# Designing an antibody Fv against the antirestriction protein ArdR

The target is the antirestriction protein ArdR from Gammaproteobacteria: MTNLSETLRTTARKWRNANQDHRGGVVLIWQGAVYGWKDSLRDASDESPGVYAVNETDHIFIAEGGDEYNGAKCWVAAVLEN

The starting Fv, numbered sequentially along each chain, is: VH: QVQLQQWGAGLLKPSETLSLTCGVYGESIDLYFWSWVRQPPGKRLEWIGEINFLGITNYHPSLKSRVTISLDMSKNQFSLNLTSVTAADTAVYFCARREALAEGAFDPWGQGTLVTVSS VL: DIQMTQSPSFVSASVGDRVTITCRASQGIIKFLAWYQQKPGKAPKLVIYAAKYLLSGVPSRFSGSGSGTEFTLTISSLQPEDFATYYCQHSKFSSSFGQGTKLEIK

A model of the two together, with the target as the first chain:
Amino acid sequence: MTNLSETLRTTARKWRNANQDHRGGVVLIWQGAVYGWKDSLRDASDESPGVYAVNETDHIFIAEGGDEYNGAKCWVAAVLEN
Amino acid sequence: QVQLQQWGAGLLKPSETLSLTCGVYGESIDLYFWSWVRQPPGKRLEWIGEINFLGITNYHPSLKSRVTISLDMSKNQFSLNLTSVTAADTAVYFCARREALAEGAFDPWGQGTLVTVSS
Amino acid sequence: DIQMTQSPSFVSASVGDRVTITCRASQGIIKFLAWYQQKPGKAPKLVIYAAKYLLSGVPSRFSGSGSGTEFTLTISSLQPEDFATYYCQHSKFSSSFGQGTKLEIK
Repeated sequence: MTNLSETLRTTARKWRNANQDHRGGVVLIWQGAVYGWKDSLRDASDESPGVYAVNETDHIFIAEGGDEYNGAKCWVAAVLEN
Repeated sequence: QVQLQQWGAGLLKPSETLSLTCGVYGESIDLYFWSWVRQPPGKRLEWIGEINFLGITNYHPSLKSRVTISLDMSKNQFSLNLTSVTAADTAVYFCARREALAEGAFDPWGQGTLVTVSS
Repeated sequence: DIQMTQSPSFVSASVGDRVTITCRASQGIIKFLAWYQQKPGKAPKLVIYAAKYLLSGVPSRFSGSGSGTEFTLTISSLQPEDFATYYCQHSKFSSSFGQGTKLEIK
């Protein structure tokens, strides 16, 4: 049984392995699928609240606050159970 | 290089079920959302719905009661079923991938399949 | 949900002209606006993503701008191969397309 944090990390690693010319930064995940990549954890207002970001060292962040029309307010560390 | 190729029956009678398949070549079908889009003759593109490799689906509300999108990981394919078709469902149907490096825009697209529902 | 409205619906222009097409969203879509070129009998082809970024291989005469609810596609010097219909799309989640702008040469 794979929990959410393991699923997010596995998905991000698979994407990075297939896209080795886009190292660093964060992989953006929505509803379990990769939908973007950014060269750094920046510009939360570009994203809808609830989007996950996974960095190269497997730290997980979530876009928080705001709304889907104006974007999120900030990135925060995701609180996920293993 | 990723390519999408689609197939299925192009001529239907009213009340039949539209069934199309999209094969993904050059890359595994995982990681992404995979979409179906249609274009009635002379009209705008209309998003039908999508599925991701985890089986999560999103459907256009106007079609949700008639549409099923399925994924077969072992064949690297995904499919569209649209039940109870009418002449209004006549369109060119496309499969497409939501590209992460294009922030969810569609790239690539399948070649398109004209589906005609007789009157 | 979010409706995309393009203007104009039709453009007639000469080779070398500058052409601008506008797309408006009924609600904010941040930067998630894509532009596609479609020629008769073909699948759409992605030109611009995230309002302003050119897809690799697209000629530099194409450019995009805008955010929130109002976006533009510009072709700075129209070429014969640019004859096509152009669609904008809200490219995130529950996608929706504009009605299209048919660009004819001359």

Every structure and outcome here comes from computational prediction, and none from measurement.

1. For the variant carrying heavy-chain L31F and light-chain Q27Y, the predicted association with the target is on par with that of the parent sequence. In CDR-H1, L31 rests against target T11, K14 and W15. Phenylalanine gives up T11 but reaches target A18 and V34, keeping the backbone hydrogen bond to V34. In CDR-L1, tyrosine still lies against target Y69 but lacks the glutamine's hydrogen bond. Gains and losses may cancel, and neither change is kept.

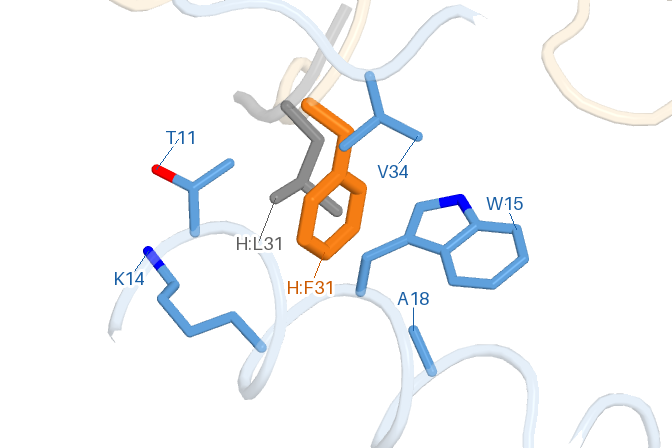
Heavy-chain L31F beside target T11, K14, W15, A18 and V34, with the old side chain gray, the new one orange and the target's residues blue. In every panel, a dashed line is a polar contact in that particular model; a bond that most other predictions lack is treated as absent in the text.

2. What heavy-chain D30S and light-chain F93Y produce is weaker predicted binding. D30, in CDR-H1, forms a salt bridge with target K14, which the short, neutral serine only grazes. In CDR-L3, tyrosine meets target W30 and S48 just as phenylalanine does. The lost charge pair is the likelier cost, though the changes are not tested separately. The parent sequence stands.

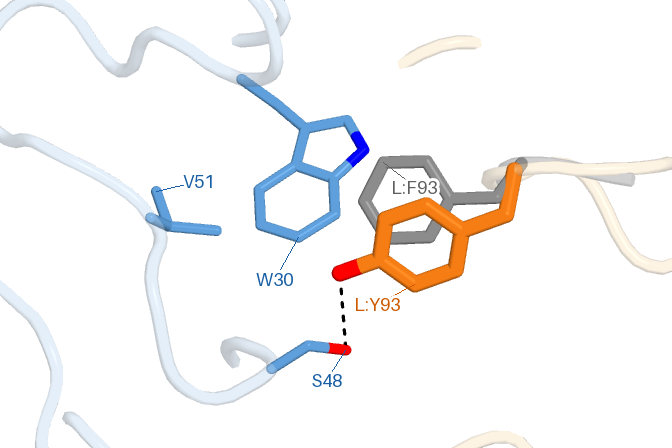
Light-chain F93Y with target W30, S48 and V51.

3. Consider heavy-chain F33Y and A100F. Relative to the parent sequence, the predicted affinity is sharply lowered. In the parent, F33 in CDR-H1 touches target Q31 and A33, while A100 in CDR-H3 lies against the target strand at V34, Y35 and G36. The variant has no reliable bound structure, so its contacts cannot be read. A phenyl ring may not fit where a methyl group sits so close to a strand, but the added hydroxyl at position 33 could also matter. Both changes are dropped.

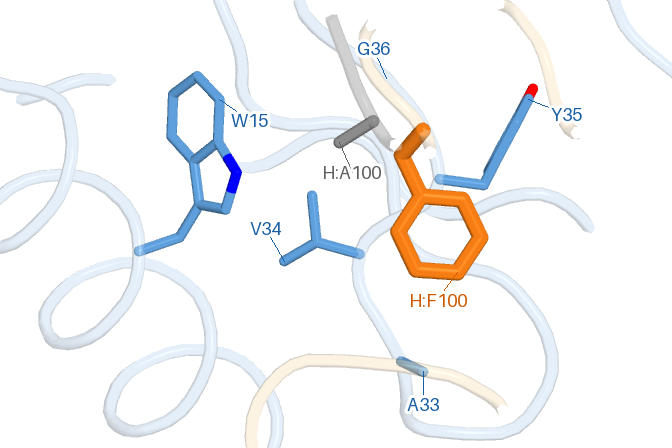
Heavy-chain A100F with target W15, V34, Y35 and G36.

4. For the heavy-chain Y32E variant, the predicted affinity declines steeply. This CDR-H1 tyrosine both packs against target W15 and hydrogen-bonds to it. Glutamate only brushes target W15, A33 and V34, and the neighboring heavy-chain L31 and F33 lose their contacts with target T11 and Q31, respectively. This single change suggests that the nonpolar patch needs a ring to cover it and poorly accommodates a carboxylate. Y32 stays.

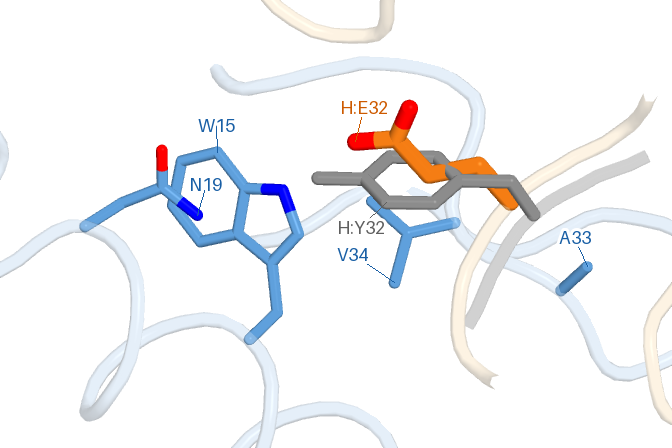
Heavy-chain Y32E with target W15, N19, A33 and V34.

5. With heavy-chain A100M and light-chain K92Y, association is predicted to be strongly disfavored relative to the parent sequence. K92, in CDR-L3, forms a salt bridge with target E47 and hydrogen bonds with target Y35 and S48. Tyrosine cannot supply that charge, and methionine again puts bulk beside the target strand. No dependable pose emerges to distinguish these explanations, and neither change is retained.

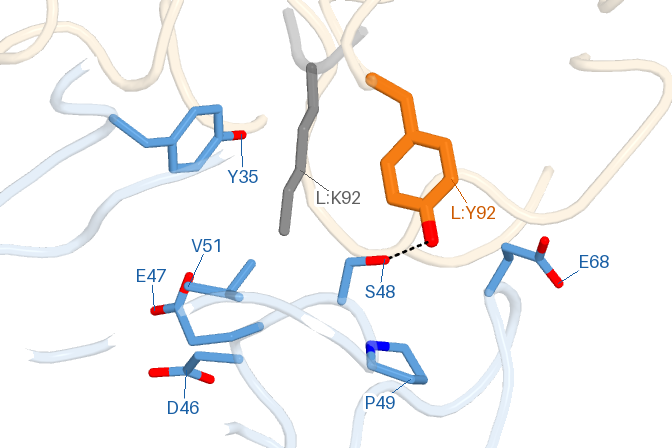
Light-chain K92Y with target Y35, E47 and S48.

6. What heavy-chain L31V and light-chain I29R yield is tighter predicted binding. Valine preserves leucine's contacts with target T11, K14, W15 and V34. In CDR-L1, isoleucine only skims target Y69, and arginine is similarly peripheral near target S45, Y69 and N70. The clearer shift is elsewhere: heavy-chain F33 leaves target Q31 and settles against W30, V34 and Y35. The loops may seat better, although the direct contacts do not show which change is responsible. Both enter the parent sequence.

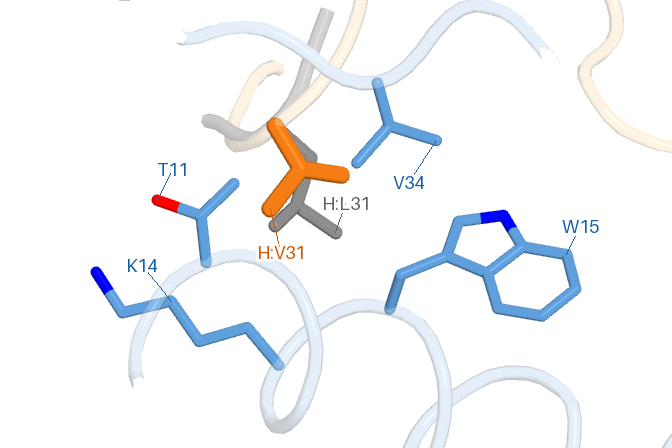
Heavy-chain L31V with target T11, K14, W15 and V34.

7. Take heavy-chain L54V and I56M. The predicted affinity falls far below that of the parent sequence. These CDR-H2 residues cover a target loop, with L54 on G32 and I56 on Q31. Valine has a shorter reach and methionine is more flexible, so the close fit may be lost. Without a trustworthy pose, that remains conjecture. The parent sequence is unchanged.

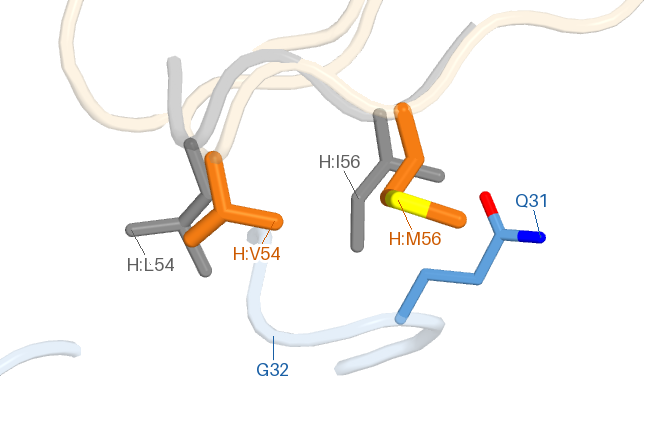
Heavy-chain L54V and I56M, laid onto the parent's pose, with target Q31 and G32.

8. For the variant with heavy-chain V31I and F53L, the computed affinity drops markedly. Isoleucine keeps target K14, W15 and the V34 backbone bond but loses T11. In CDR-H2, F53 spans target T11 and A33, whereas leucine scarcely reaches target G32, and heavy-chain L54 also slips off G32. Variant 1 gives up the position 31 contact with T11 at no net cost, so removing the ring at position 53 is the more plausible cause. Neither change is kept.

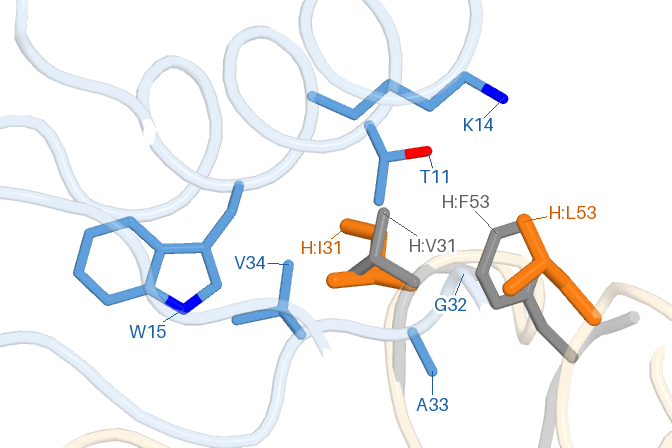
Heavy-chain V31I and F53L with target T11, K14, W15, G32, A33 and V34.

9. For the binder carrying heavy-chain I56H and A100F, the modelled association is heavily disfavored relative to the parent sequence. Histidine puts a polar ring where isoleucine meets target Q31. A100 now nestles against target W15 and G36, with a backbone hydrogen bond to target W37. As with the earlier enlargements at position 100, no credible complex is found. Crowding is the common suspect, although each enlargement comes with another change. Both changes are discarded.

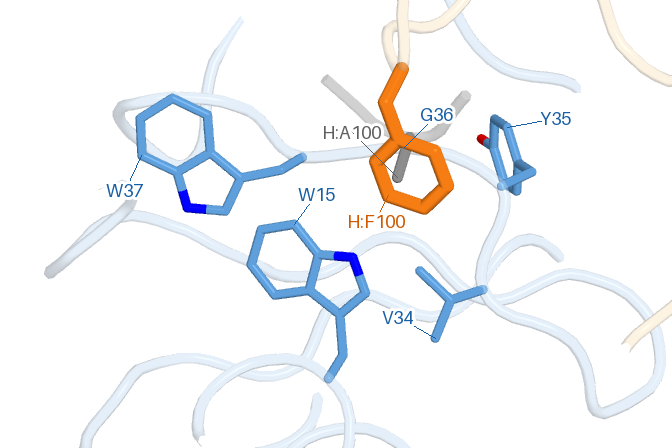
Heavy-chain A100F with target W15, G36 and W37.

10. Heavy-chain F53W and A100G produce weaker predicted binding. Tryptophan leaves target T11 and A33, instead touching T7 and hydrogen-bonding to the G32 backbone. Glycine loses alanine's packing, and its backbone bond moves from target W37 to G36. Heavy-chain F33 also retreats from target W30, V34 and Y35 to Q31, reversing the shift seen in variant 6. Either the larger ring or the missing methyl group could unsettle the fit. The parent sequence stands.

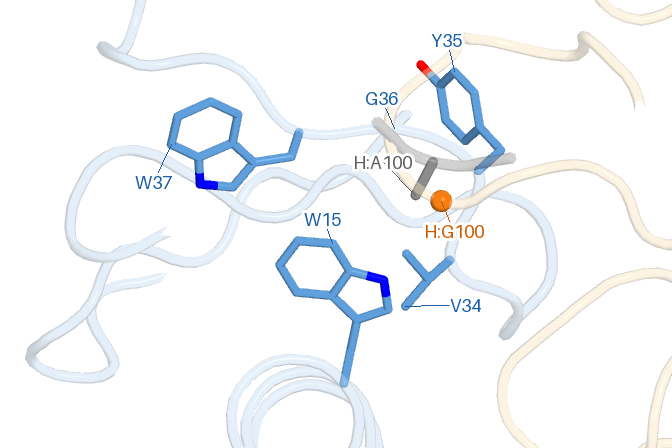
Heavy-chain A100G with target W15, G36 and W37.

11. Consider heavy-chain F33H. Relative to the parent sequence, the predicted affinity is raised. Phenylalanine offers only nonpolar contact with target W30, A33, V34 and Y35. Histidine keeps a flat ring against W30, A33 and Y35 while adding hydrogen bonds to the target backbone at W30 and A33. The gain belongs to this change alone, probably because the ring nitrogens satisfy backbone polar groups that phenylalanine can only cover. H33 joins the parent sequence.

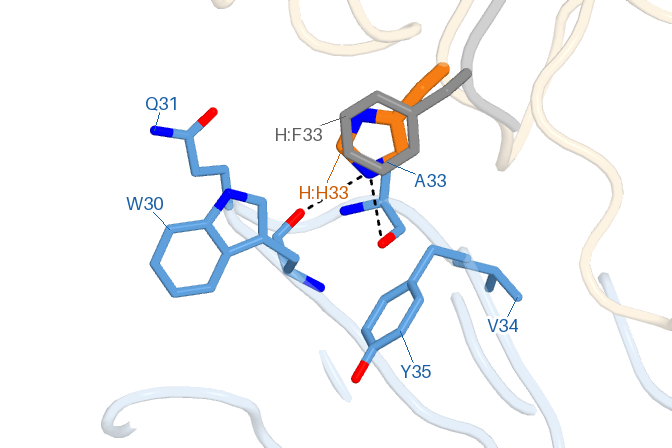
Heavy-chain F33H with target W30, A33, V34 and Y35.

12. For the variant with heavy-chain H33M and light-chain F93I, the predicted affinity declines greatly. Methionine loses the histidine's hydrogen bonds and touches only target A33. Light-chain F93 by now contacts target W30, Y35, S48 and V51, whereas isoleucine just grazes S48. Both rings thus disappear from around target W30 and Y35, which likely explains the size of the loss without showing which matters more. Both changes are dropped.

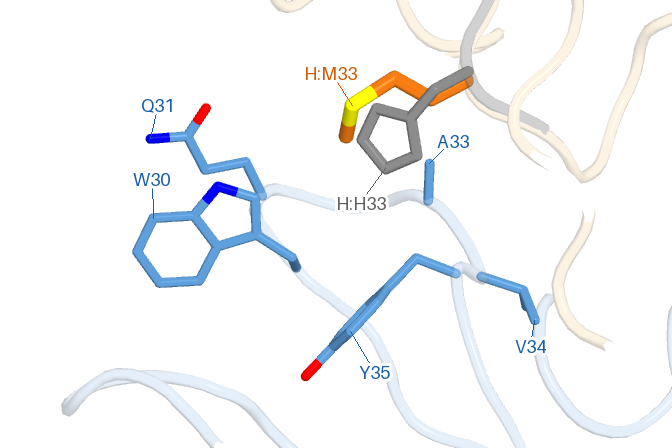
Heavy-chain H33M with target W30, A33 and Y35.

13. With light-chain K92R, the predicted association is disfavored relative to the parent sequence. Arginine, like lysine, lies against target Y35 and forms a salt bridge with target E47, so the contacts do not explain the loss. Its broader guanidinium group may fit less comfortably, a reminder that matching a charge does not guarantee an equivalent residue. K92 stays.

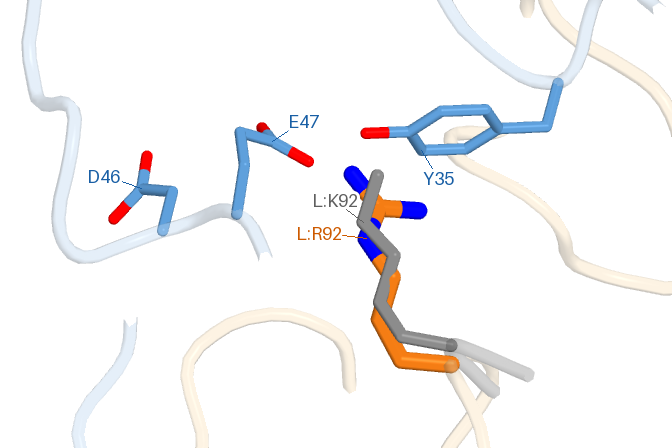
Light-chain K92R with target Y35, D46 and E47.

14. What light-chain F32S and F93Y give is weaker computed binding. In CDR-L1, F32 rests on target D46, while serine makes no lasting contact. Y93 retains phenylalanine's packing and adds hydrogen bonds to target Y35 and E47, but heavy-chain G104 loses its backbone bond to Y35. The new bonds apparently do not repay the losses. F93Y also appears in variant 2, but never alone, so its own effect is unresolved. Neither change is retained.

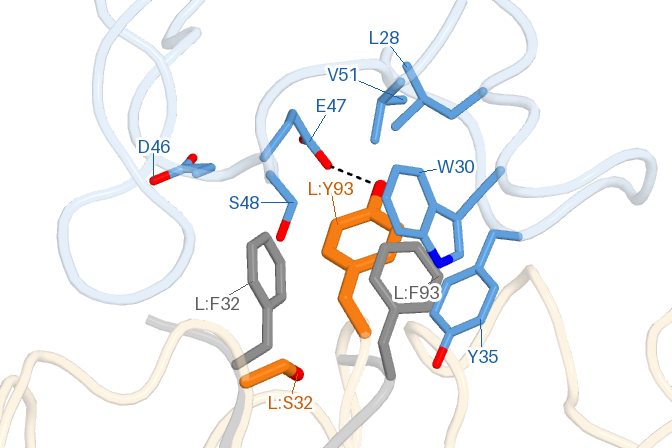
Light-chain F93Y and F32S with target W30, Y35, D46, E47, S48 and V51.

15. Take light-chain I30K and F32K. The predicted affinity rises above that of the parent sequence. I30, in CDR-L1, no longer has a stable target contact in the parent. Lysine there reaches target D46, E47 and G71 and hydrogen-bonds to target S48 and the E68 backbone. K32 trades packing on target D46 for a salt bridge with E47, despite approaching the positively charged target K38. Light-chain K92 meanwhile switches its salt bridge from target E47 to E68. Positive charge seems to suit this acidic patch, though neither lysine can take sole credit. Both are kept.

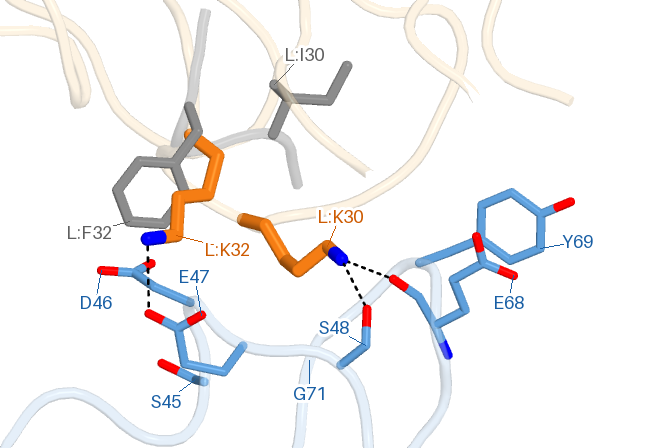
Light-chain I30K and F32K with target D46, E47, S48, E68 and G71.

Variant 15 is the best design overall, combining heavy-chain L31V and F33H with light-chain I29R, I30K and F32K. It has a confidently modelled interface and is predicted to bind far better than the starting Fv.

Its sequence is: VH: QVQLQQWGAGLLKPSETLSLTCGVYGESIDVYHWSWVRQPPGKRLEWIGEINFLGITNYHPSLKSRVTISLDMSKNQFSLNLTSVTAADTAVYFCARREALAEGAFDPWGQGTLVTVSS VL: DIQMTQSPSFVSASVGDRVTITCRASQGRKKKLAWYQQKPGKAPKLVIYAAKYLLSGVPSRFSGSGSGTEFTLTISSLQPEDFATYYCQHSKFSSSFGQGTKLEIK

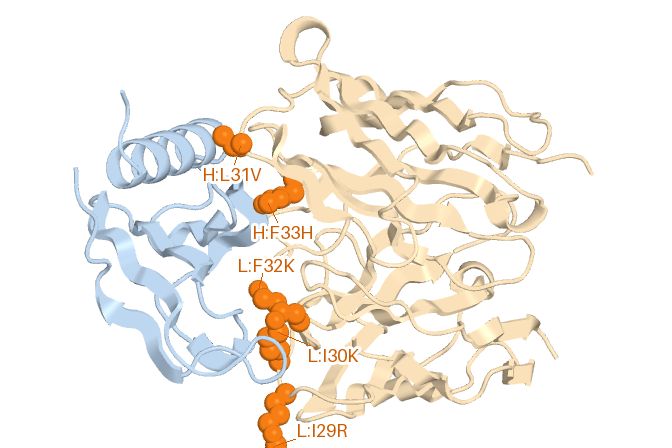
The whole final complex, with the target pale blue, the binder pale orange and the side chains that differ from the start as orange spheres.

Against the target helix bearing T11, K14 and W15, the predictions favor heavy-chain aspartate at 30, a hydrophobic residue such as valine at 31, and tyrosine at 32. Along target W30 through W37, they favor heavy-chain histidine at 33, which both packs and bonds to backbone, with phenylalanine at 53, leucine at 54, isoleucine at 56 and a small alanine at 100. Light-chain phenylalanine at 93 completes the cover over target W30 and Y35. Around the target's acidic D46, E47 and E68, they favor light-chain lysines at 30, 32 and 92.

The clearest changes to avoid, each tested alone, are glutamate at heavy-chain 32 and arginine at light-chain 92. Paired changes also argue, less directly, against bulk at heavy-chain 100, against reshaping the CDR-H2 side chains, and against replacing the rings at heavy-chain 33 and light-chain 93 with aliphatic residues.